# Fitting a helical minibinder to CheW

The surface that this binder covered on the bacterial chemotaxis protein CheW was a stretch of strands and loops rich in valine, isoleucine and leucine. An acidic helix bordered it, as did the loop at the start of the target chain.

Target sequence: MAERVTEVYSLLVPLIDARLIIPRSCVAEVIGFQTPSEMTGAPPWYIGTVPWNGKAVPLVSFEGACGQMIPPASGRTRIVILHALGTRVEGGNFALISQGFPQLVRVSSDVVRPDNSRVFPERTPIICQIRMVNETPLVPDLERLEEMIADETSISA

Starting 90-residue minibinder: SLRRYIRRLDRLARSGIPPSSRRFRDRAYEIFRDYADELEREYPGTARGRAARLLRRIADAFRRGRVRGLSLRDAFPYGLWLAFFLDLLQ

This is the structural model for those sequences.
């Protein structure tokens, strides 16, 4: 039986040795790198805050949130402002460090396959890995990441 | 199969019900809730089961009618996007 194949618009967010795939609709803006205001006592992945749209937005390293080394900033480094889905992140936005400008892609079942070659620890903010042509991006668990951010903001308050 | 939830979401999206209406919100809530419930039941302790928390967050946004950052208009395509990738994991 034929089923309608739904195309979904996504952004590939470049990290140092990986790519995240996220829905287009959750990105508010991509801005150039700025030195964040550090938070005393925060874990390394909670880098600090950056000014955006009249507020201080939490800036985090996805690699750091996964327990990996945090890449140093470079001329390619960008800040990707995301809309929080939940209510726990103050102000409704948070941000990721990326190593380049996100790439818009249209995704259908014809071009994407599951990639079960990796298993991710339960607390890691990753849902799964997928396979697209010559790359294997990660589908992040943005609810888990928002929870991690909110927990750290509470502790620091 | 979990593919039925994608079909229900697609049918809702094509229904002509205005996305801003209570009727749309109630239907979206029911679909995302039912999907999250099934993921938790069928795939406990897996990445799929953990993703149920995100689907439940999306369902709760429709039930309450409010979100902080992401608008309800943008939350539905996010949920459909997530459902698409979760279906691929089967």
């Amino acid at each position: 039986m034929a089923e309608r194949v739904t195309e979904v618009y996504s952004l590939l967010v470049p990290l140092i040795d990986a790519r995240l795939i996220i829905p287009r609709s959750c990105v508010a803006e991509v801005i150039g790198f700025q030195t964040p205001s550090e938070m005393t006592g925060a874990p390394p992945w909670y880098i600090g805050t950056v000014p955006w749209n009249g507020k201080a937005v939490p800036l985090v390293s996805f690699e750091g949130a996964c327990g990996q080394m945090i890449p140093p900033a470079s001329g390619r480094t960008r800040i990707v402002i995301l809309h929080a889905l939940g209510t726990r992140v103050e102000g409704g936005n948070f941000a990721l460090i990326s190593q380049g400008f996100p790439q818009l892609v249209r995704v259908s079942s014809d071009v994407v396959r599951p990639d079960n070659s990796r298993v991710f620890p339960e607390r890691t903010p990753i849902i799964c890995q997928i396979r697209m042509v010559n790359e294997t991006p990660l589908v992040p668990d943005l609810e888990r990441l928002e929870e991690m951010i909110a927990d750290e903001t509470s502790i620091s308050a | 199969s979990l593919r039925r939830y994608i079909r229900r979401l697609d049918r809702l999206a094509r229904s002509g019900i205005p996305p801003s209406s209570r009727r749309f919100r109630d239907r979206a809530y029911e679909i995302f809730r039912d999907y999250a419930d099934e993921l938790e039941r069928e795939y406990p302790g897996t990445a799929r089961g953990r993703a149920a928390r995100l689907l439940r967050r999306i369902a709760d946004a429709f039930r309450r009618g409010r979100v902080r950052g992401l608008s309800l208009r943008d939350a539905f395509p996010y949920g459909l996007w997530l459902a698409f990738f979760l279906d691929l994991l089967q």

In the starting complex, helix 4 of the binder laid Tyr78, Trp81, Phe84 and Phe85 across the nonpolar surface. Helix 3 ran past target Ile127 and Leu85 and formed salt bridges with target Glu143 and Glu147. The loop connecting these helices followed CheW from His83 to Thr87, while helix 1 lay beside target Arg4.

Structures and outcomes alike were computed, with each verdict resting on a prediction of the interface and none on an assay. Each candidate was made by applying one or more swaps to the parent, meaning the best design so far, and was compared with that parent.

## Helix 3 and the neighbouring contacts

With R53H+R68Q, the binder was predicted to bind better. Arg53 had formed a salt bridge with target Glu147, whereas the shorter His53 hydrogen-bonded to target Asp141 and rested against Glu143. In the connecting loop, Arg68 had leaned on target Thr87, but Gln68 only grazed that region. Binder Leu70 also lost its backbone hydrogen bond to target Ala84, and some packing nearby loosened. The new hydrogen bond may have helped, although neither swap was tested alone. This candidate became the parent.

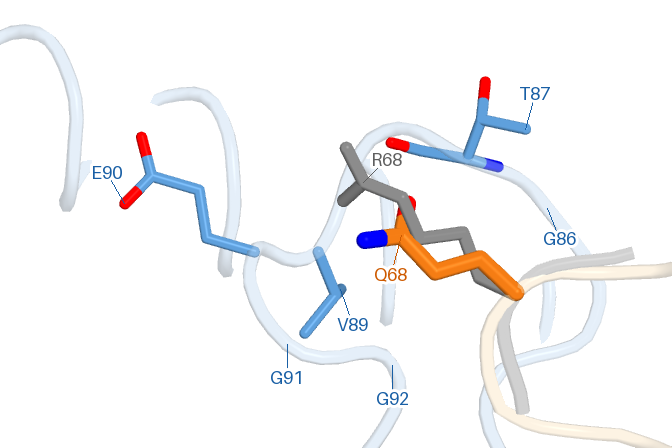
R68Q is shown near target Gly86, Thr87 and Gly92, with the old side chain in gray, the new one in orange and target residues in blue. Each close-up shows one of several predicted models, with close polar atoms joined by dashes; some don't hold up in repeat predictions, and the text doesn't count them.

The pair R50K+L80E was predicted to bind far worse and was discarded. In the parent, Arg50 hydrogen-bonded to the backbone of target Ile127, and Leu80 touched target Val5. The candidate could not be placed reliably on CheW, so its contacts were unknown. Lysine may have failed to reproduce arginine's reach and bonding geometry, or glutamate may have been unwelcome beside a nonpolar valine.

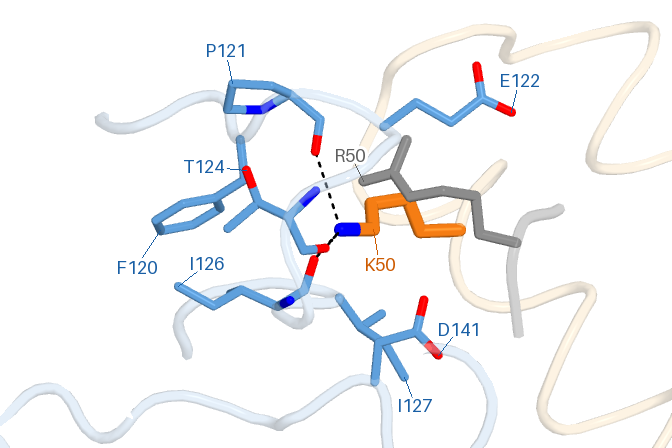
R50K is shown with target Ile126, Ile127 and Asp141.

Predicted binding was worse for A51G+F85Y, and the parent stayed. Position 51 skimmed target Ile127 with either residue. Phe85 had sat among target Val8, Val107 and Ile130, and tyrosine lost the Val107 contact. Binder Leu88 also lost touch with target Ser109, although the backbone bond to target Ala84 returned. A hydroxyl is costly to bury among hydrocarbons, and glycine tends to destabilize a helix, so either swap could have been responsible.

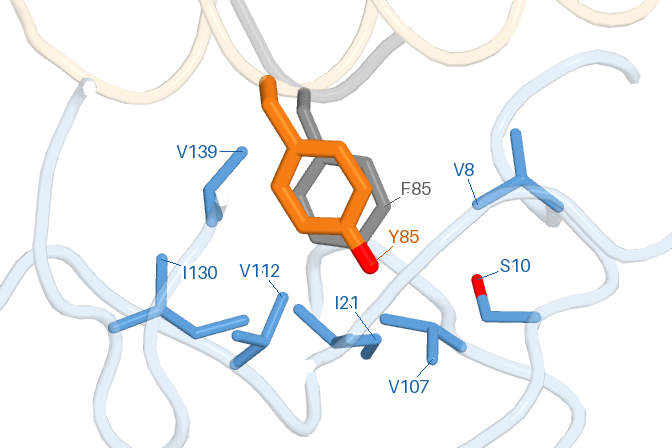
F85Y is shown among target Val8, Val107 and Ile130.

## Helix 1 and the connecting loop

The single swap D10Q left predicted binding about the same and was not kept. Asp10 had lain against target Arg4 and Val5, whereas glutamine found no lasting partner. Losing both the charge and the contacts at no evident cost suggested that this position contributed little.

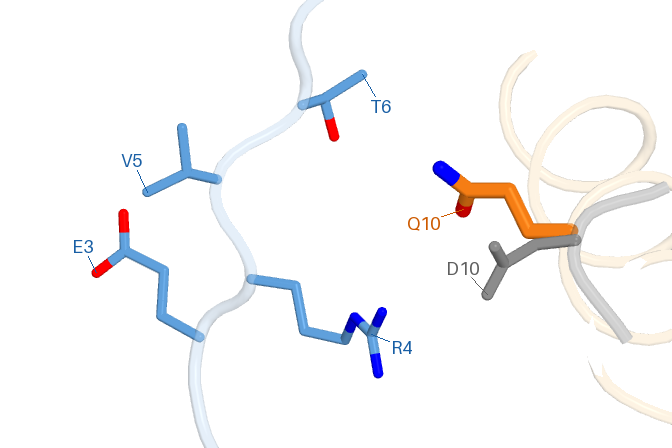
D10Q is shown beside target Glu3, Arg4, Val5 and Thr6.

A candidate carrying G69R+L70F was predicted to bind far worse and was dropped. The backbone of Gly69 had hydrogen-bonded to target His83, against which Leu70 also packed. No dependable binding arrangement emerged after the swaps. Glycine permits backbone angles that other residues resist, so arginine may have distorted the loop. Alternatively, the rigid phenylalanine ring may not have fitted where leucine had.

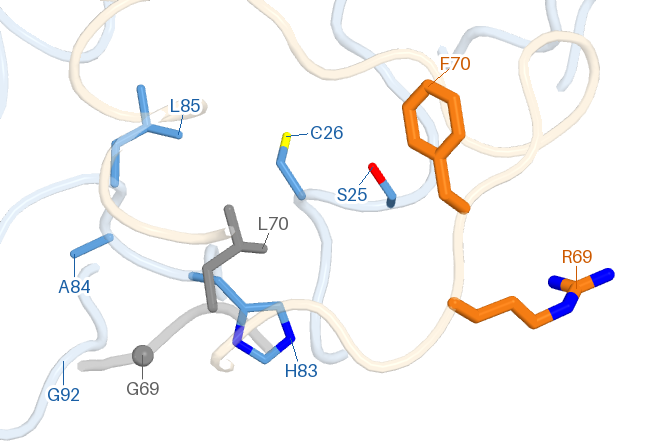
G69R+L70F is shown near target Cys26, His83 and Ala84, with the candidate laid onto the parent's pose.

## Helix 4 on the nonpolar face

L88V made no appreciable difference to predicted binding, so leucine remained. Leu88 had contacted target Ser109 and Val112, and the smaller valine contacted Val112 and Arg113. This site near the binder's end apparently accepted either aliphatic side chain, with one peripheral contact replacing another.

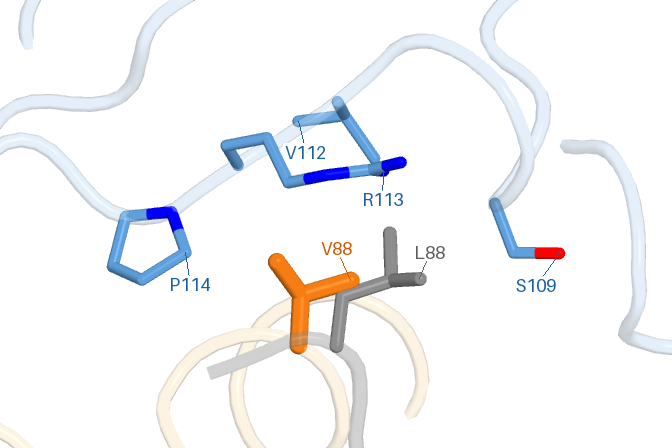
L88V is shown with target Ser109, Val112, Arg113 and Pro114.

For W81V+F84K, the prediction was far worse binding, and neither swap survived. Trp81 had spanned target Val8, Ile21, Ile22, Pro23 and Val139 while hydrogen-bonding to Ser10. Phe84 had covered target Thr6, Val8, Val107 and Ser108. The candidate had no trustworthy placement on CheW. Valine can neither fill the space of a tryptophan nor supply its side-chain hydrogen bond, and lysine brings charge to a largely nonpolar patch. Together the swaps probably removed a central anchor, though their shares could not be separated.

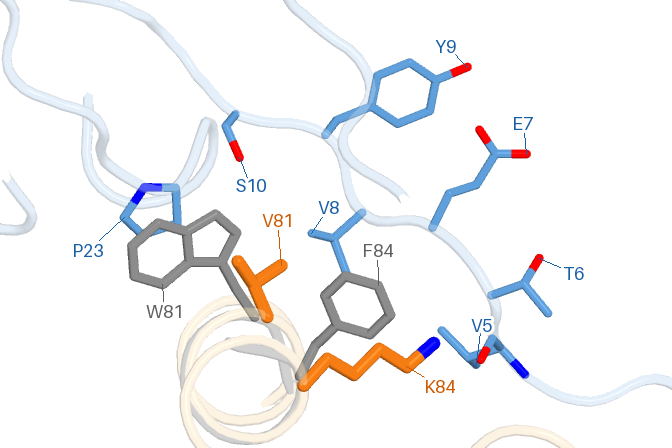
W81V+F84K is shown near target Val8, Ser10 and Pro23, with the candidate overlaid on the parent's pose.

R50E+Y78F was also predicted to bind far worse and was set aside. Arg50 had bonded to the backbone of target Ile127, and Tyr78 had nestled against target Pro23, Cys26 and Leu85. The new complex was too uncertain to inspect. A glutamate side chain cannot donate a hydrogen bond to a backbone carbonyl, while phenylalanine keeps tyrosine's ring but lacks its hydroxyl. Both candidates that replaced Arg50 had fared badly, which hinted at a role for arginine, but each carried a second swap.

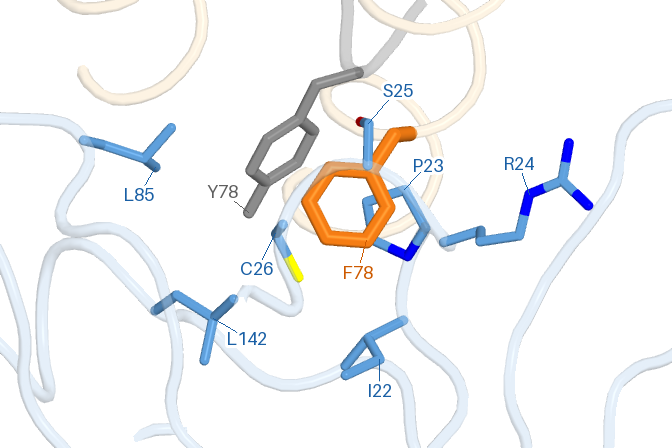
Y78F is shown near target Pro23, Cys26 and Leu85, with the candidate placed in the parent's pose.

## Helix 3 at the acidic border

L54I was predicted to bind better and became the parent. Leu54 had packed against target Leu85 and Glu143, whereas isoleucine met Ile127 and Asp141. Elsewhere, binder His53 reached target Arg144, and binder Arg57 reached target Gly86. The connecting loop regained its backbone bond to target Ala84 but lost the one to His83. Because leucine and isoleucine are isomers, the gain probably came from shape, with the different branching letting helix 3 settle more favorably.

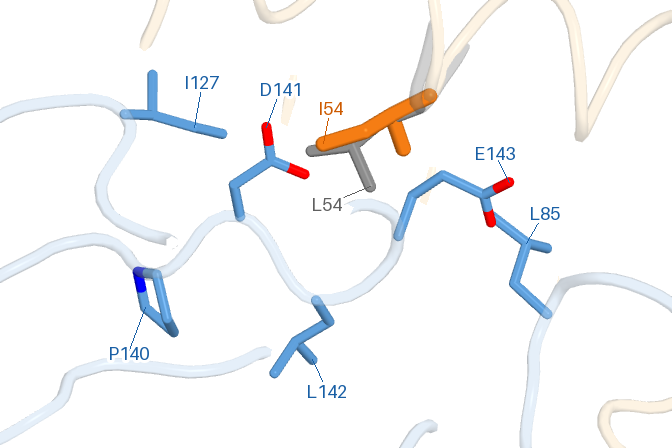
L54I is shown among target Leu85, Ile127, Asp141 and Glu143.

Better binding was again predicted for H53R+L70M, and both swaps were carried forward. The restored Arg53 gave up histidine's hydrogen bond to target Asp141 for salt bridges with Glu143 and Glu147. Met70 kept the contact with target His83 and the bond to Ala84, while exchanging Leu85 for Cys26. Binder Gly69 recovered its bond to target His83, and binder Val67 now touched target Leu85. Flexible methionine may have eased the loop's fit, and arginine complemented the acidic helix. Since position 53 had changed in opposite directions in two improved pairs, however, neither residue there was established as superior.

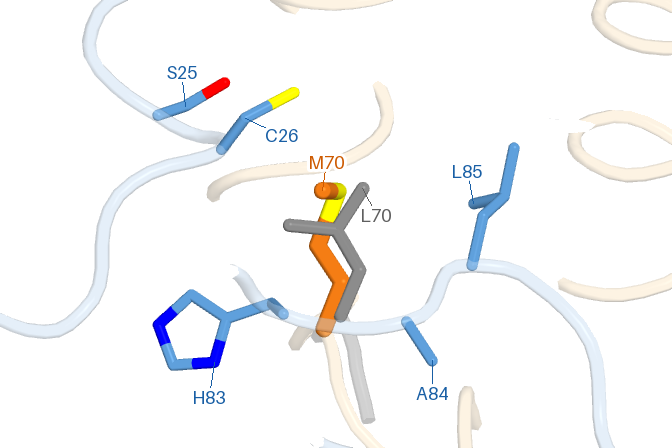
L70M is shown with target Cys26, His83, Ala84 and Leu85.

## The flanks of the interface

The candidate D10R+P77M was predicted to bind about as well as the parent, which was retained. Asp10 had only brushed target Arg4 and Val5, and arginine packed against Val5. Pro77 had no stable partner, and methionine scarcely reached target Ser25. Binder Met70 lost its backbone bond to target Ala84. These changes were either unimportant or offset one another.

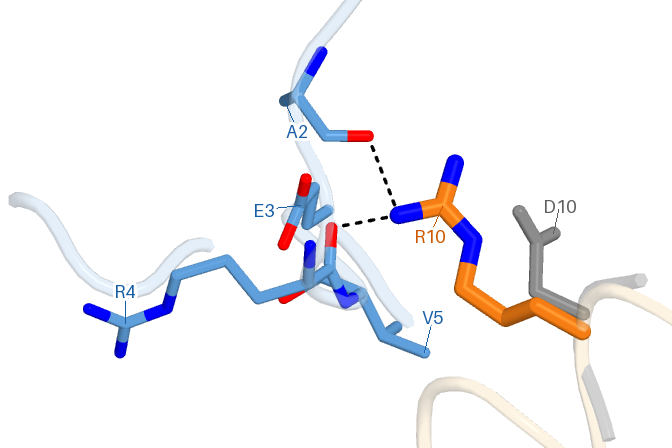
D10R is shown beside target Ala2, Glu3, Arg4 and Val5.

Tested alone, D10R left predicted binding essentially unchanged and was not adopted. Faint contacts with target Arg4 and Val5 became faint contacts with Arg4 and Thr6, while binder Arg57 shifted its packing from target Gly86 to Glu143. Tolerance of a charge reversal argued against an important attraction between binder Asp10 and target Arg4.

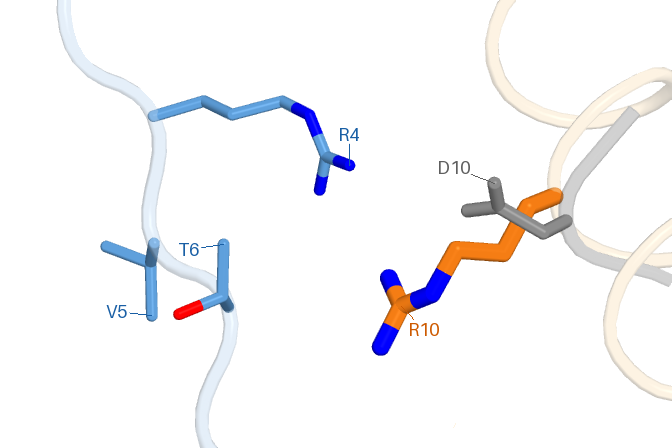
D10R is shown with target Arg4, Val5 and Thr6.

D60E was likewise neutral for predicted binding, and the parent stood. Neither acid made steady contact with CheW, which probably explained why the extra methylene mattered so little. Binder Arg57 again moved from target Gly86 to Glu143, and binder Val67 left target Leu85, without evident consequence.

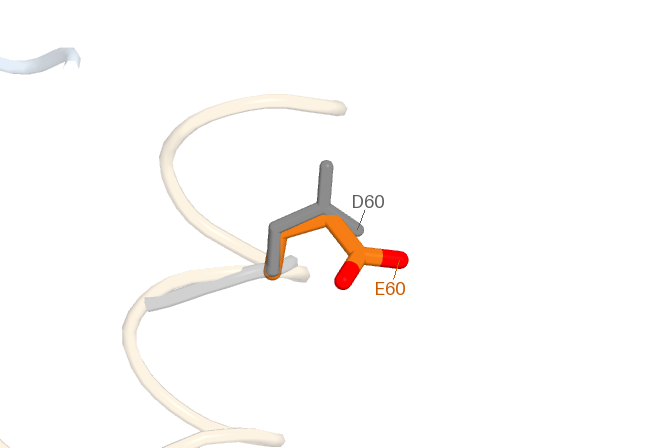
D60E is shown with no target residue close enough to be drawn.

Combining I6L+D10R gave about the same predicted binding, so neither swap was taken up. Ile6 had touched target Val5, and leucine lost that contact while Arg10 picked it up. Binder Arg57 added packing against target Glu143. Helix 1 thus seemed able to exchange light contacts at little cost or benefit.

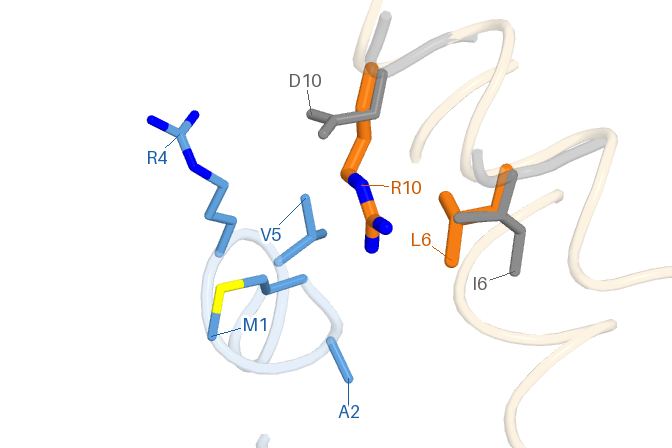
I6L+D10R is shown near target Met1, Ala2, Arg4 and Val5.

With I54K+R57Y, the binder was predicted to bind worse, and the pair was rejected. In this parent Ile54 touched CheW only lightly. Lysine formed salt bridges with target Glu143 and Glu146 and a hydrogen bond to the backbone of Leu85. Tyr57 kept arginine's packing against target Leu85 and Gly86 and added Thr87, but lost its salt bridge to Glu143. Despite some gains elsewhere, binder Ala47 and Arg50 both released target Ile127, and binder Met70 lost its bond to target Ala84. The attractive new contacts may therefore have come at the price of displacing helix 3.

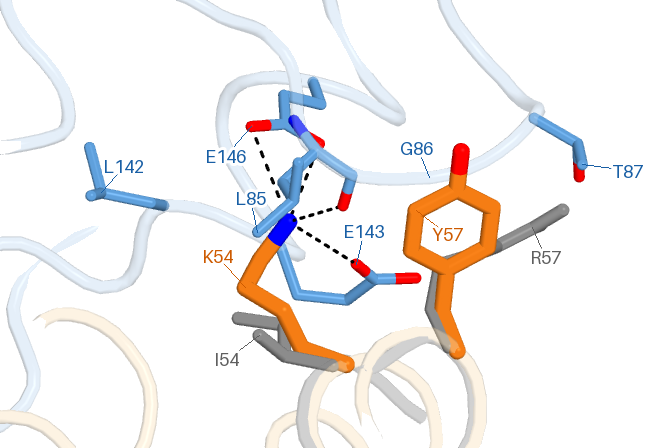
I54K+R57Y is shown near target Leu85, Thr87, Glu143 and Glu146, with the parent laid onto the new pose.

D10S+Q68E roughly matched the parent in predicted binding and was not retained. Serine, like aspartate, only skimmed the start of the target chain. Gln68 had rested on target Thr87 and Gly92, whereas glutamate kept just a glancing contact with Gly92. Binder Arg57 gained packing against target Glu143 but approached the similarly charged target Arg88. Close packing at position 68 appeared dispensable.

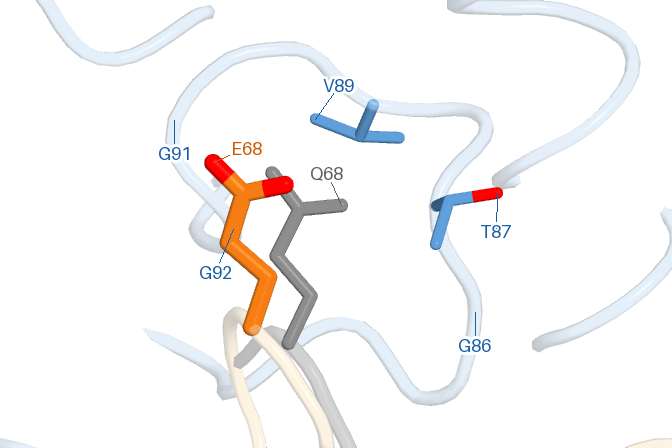
Q68E is shown with target Gly86, Thr87, Val89, Gly91 and Gly92.

## The interface as a whole

The best design carried L54I+R68Q+L70M, with position 53 back at its original arginine. It was predicted to bind far better than the start, and its interface was modelled with confidence.

Final sequence: SLRRYIRRLDRLARSGIPPSSRRFRDRAYEIFRDYADELEREYPGTARGRAARILRRIADAFRRGRVQGMSLRDAFPYGLWLAFFLDLLQ

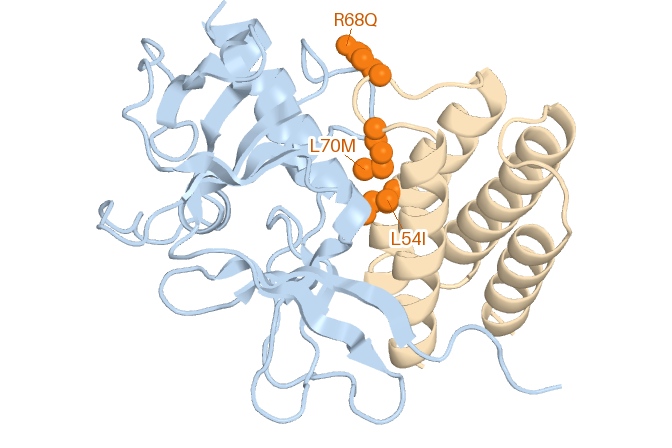
The final complex is shown with CheW in pale blue, the binder in pale orange and the side chains that differ from the start as orange spheres.

The predictions favored an aromatic face on binder helix 4, with Tyr78, Trp81, Phe84 and Phe85 covering the target around Val8, Pro23 and Val107. On helix 3, they favored isoleucine over leucine at position 54, the only improvement traced to a single swap. Around it, the best design used Arg50 to bond to the backbone of target Ile127, and Arg53 and Arg57 to pair with the acidic helix. Its connecting loop combined Gly69 with a flexible, nonpolar Met70 and made backbone bonds to target His83 and Ala84.

Binder positions 6, 10, 60, 68, 77 and 88 tolerated the alternatives tried. The predictions disfavored shrinking the aromatic face or adding polar groups to it, replacing Arg50, putting glycine in helix 3, crowding positions 69 and 70, and pairing Lys54 with Tyr57, although all these cautions came from paired swaps. Overall, they favored preserving the nonpolar core and backbone hydrogen bonds while refining side-chain shape beside them.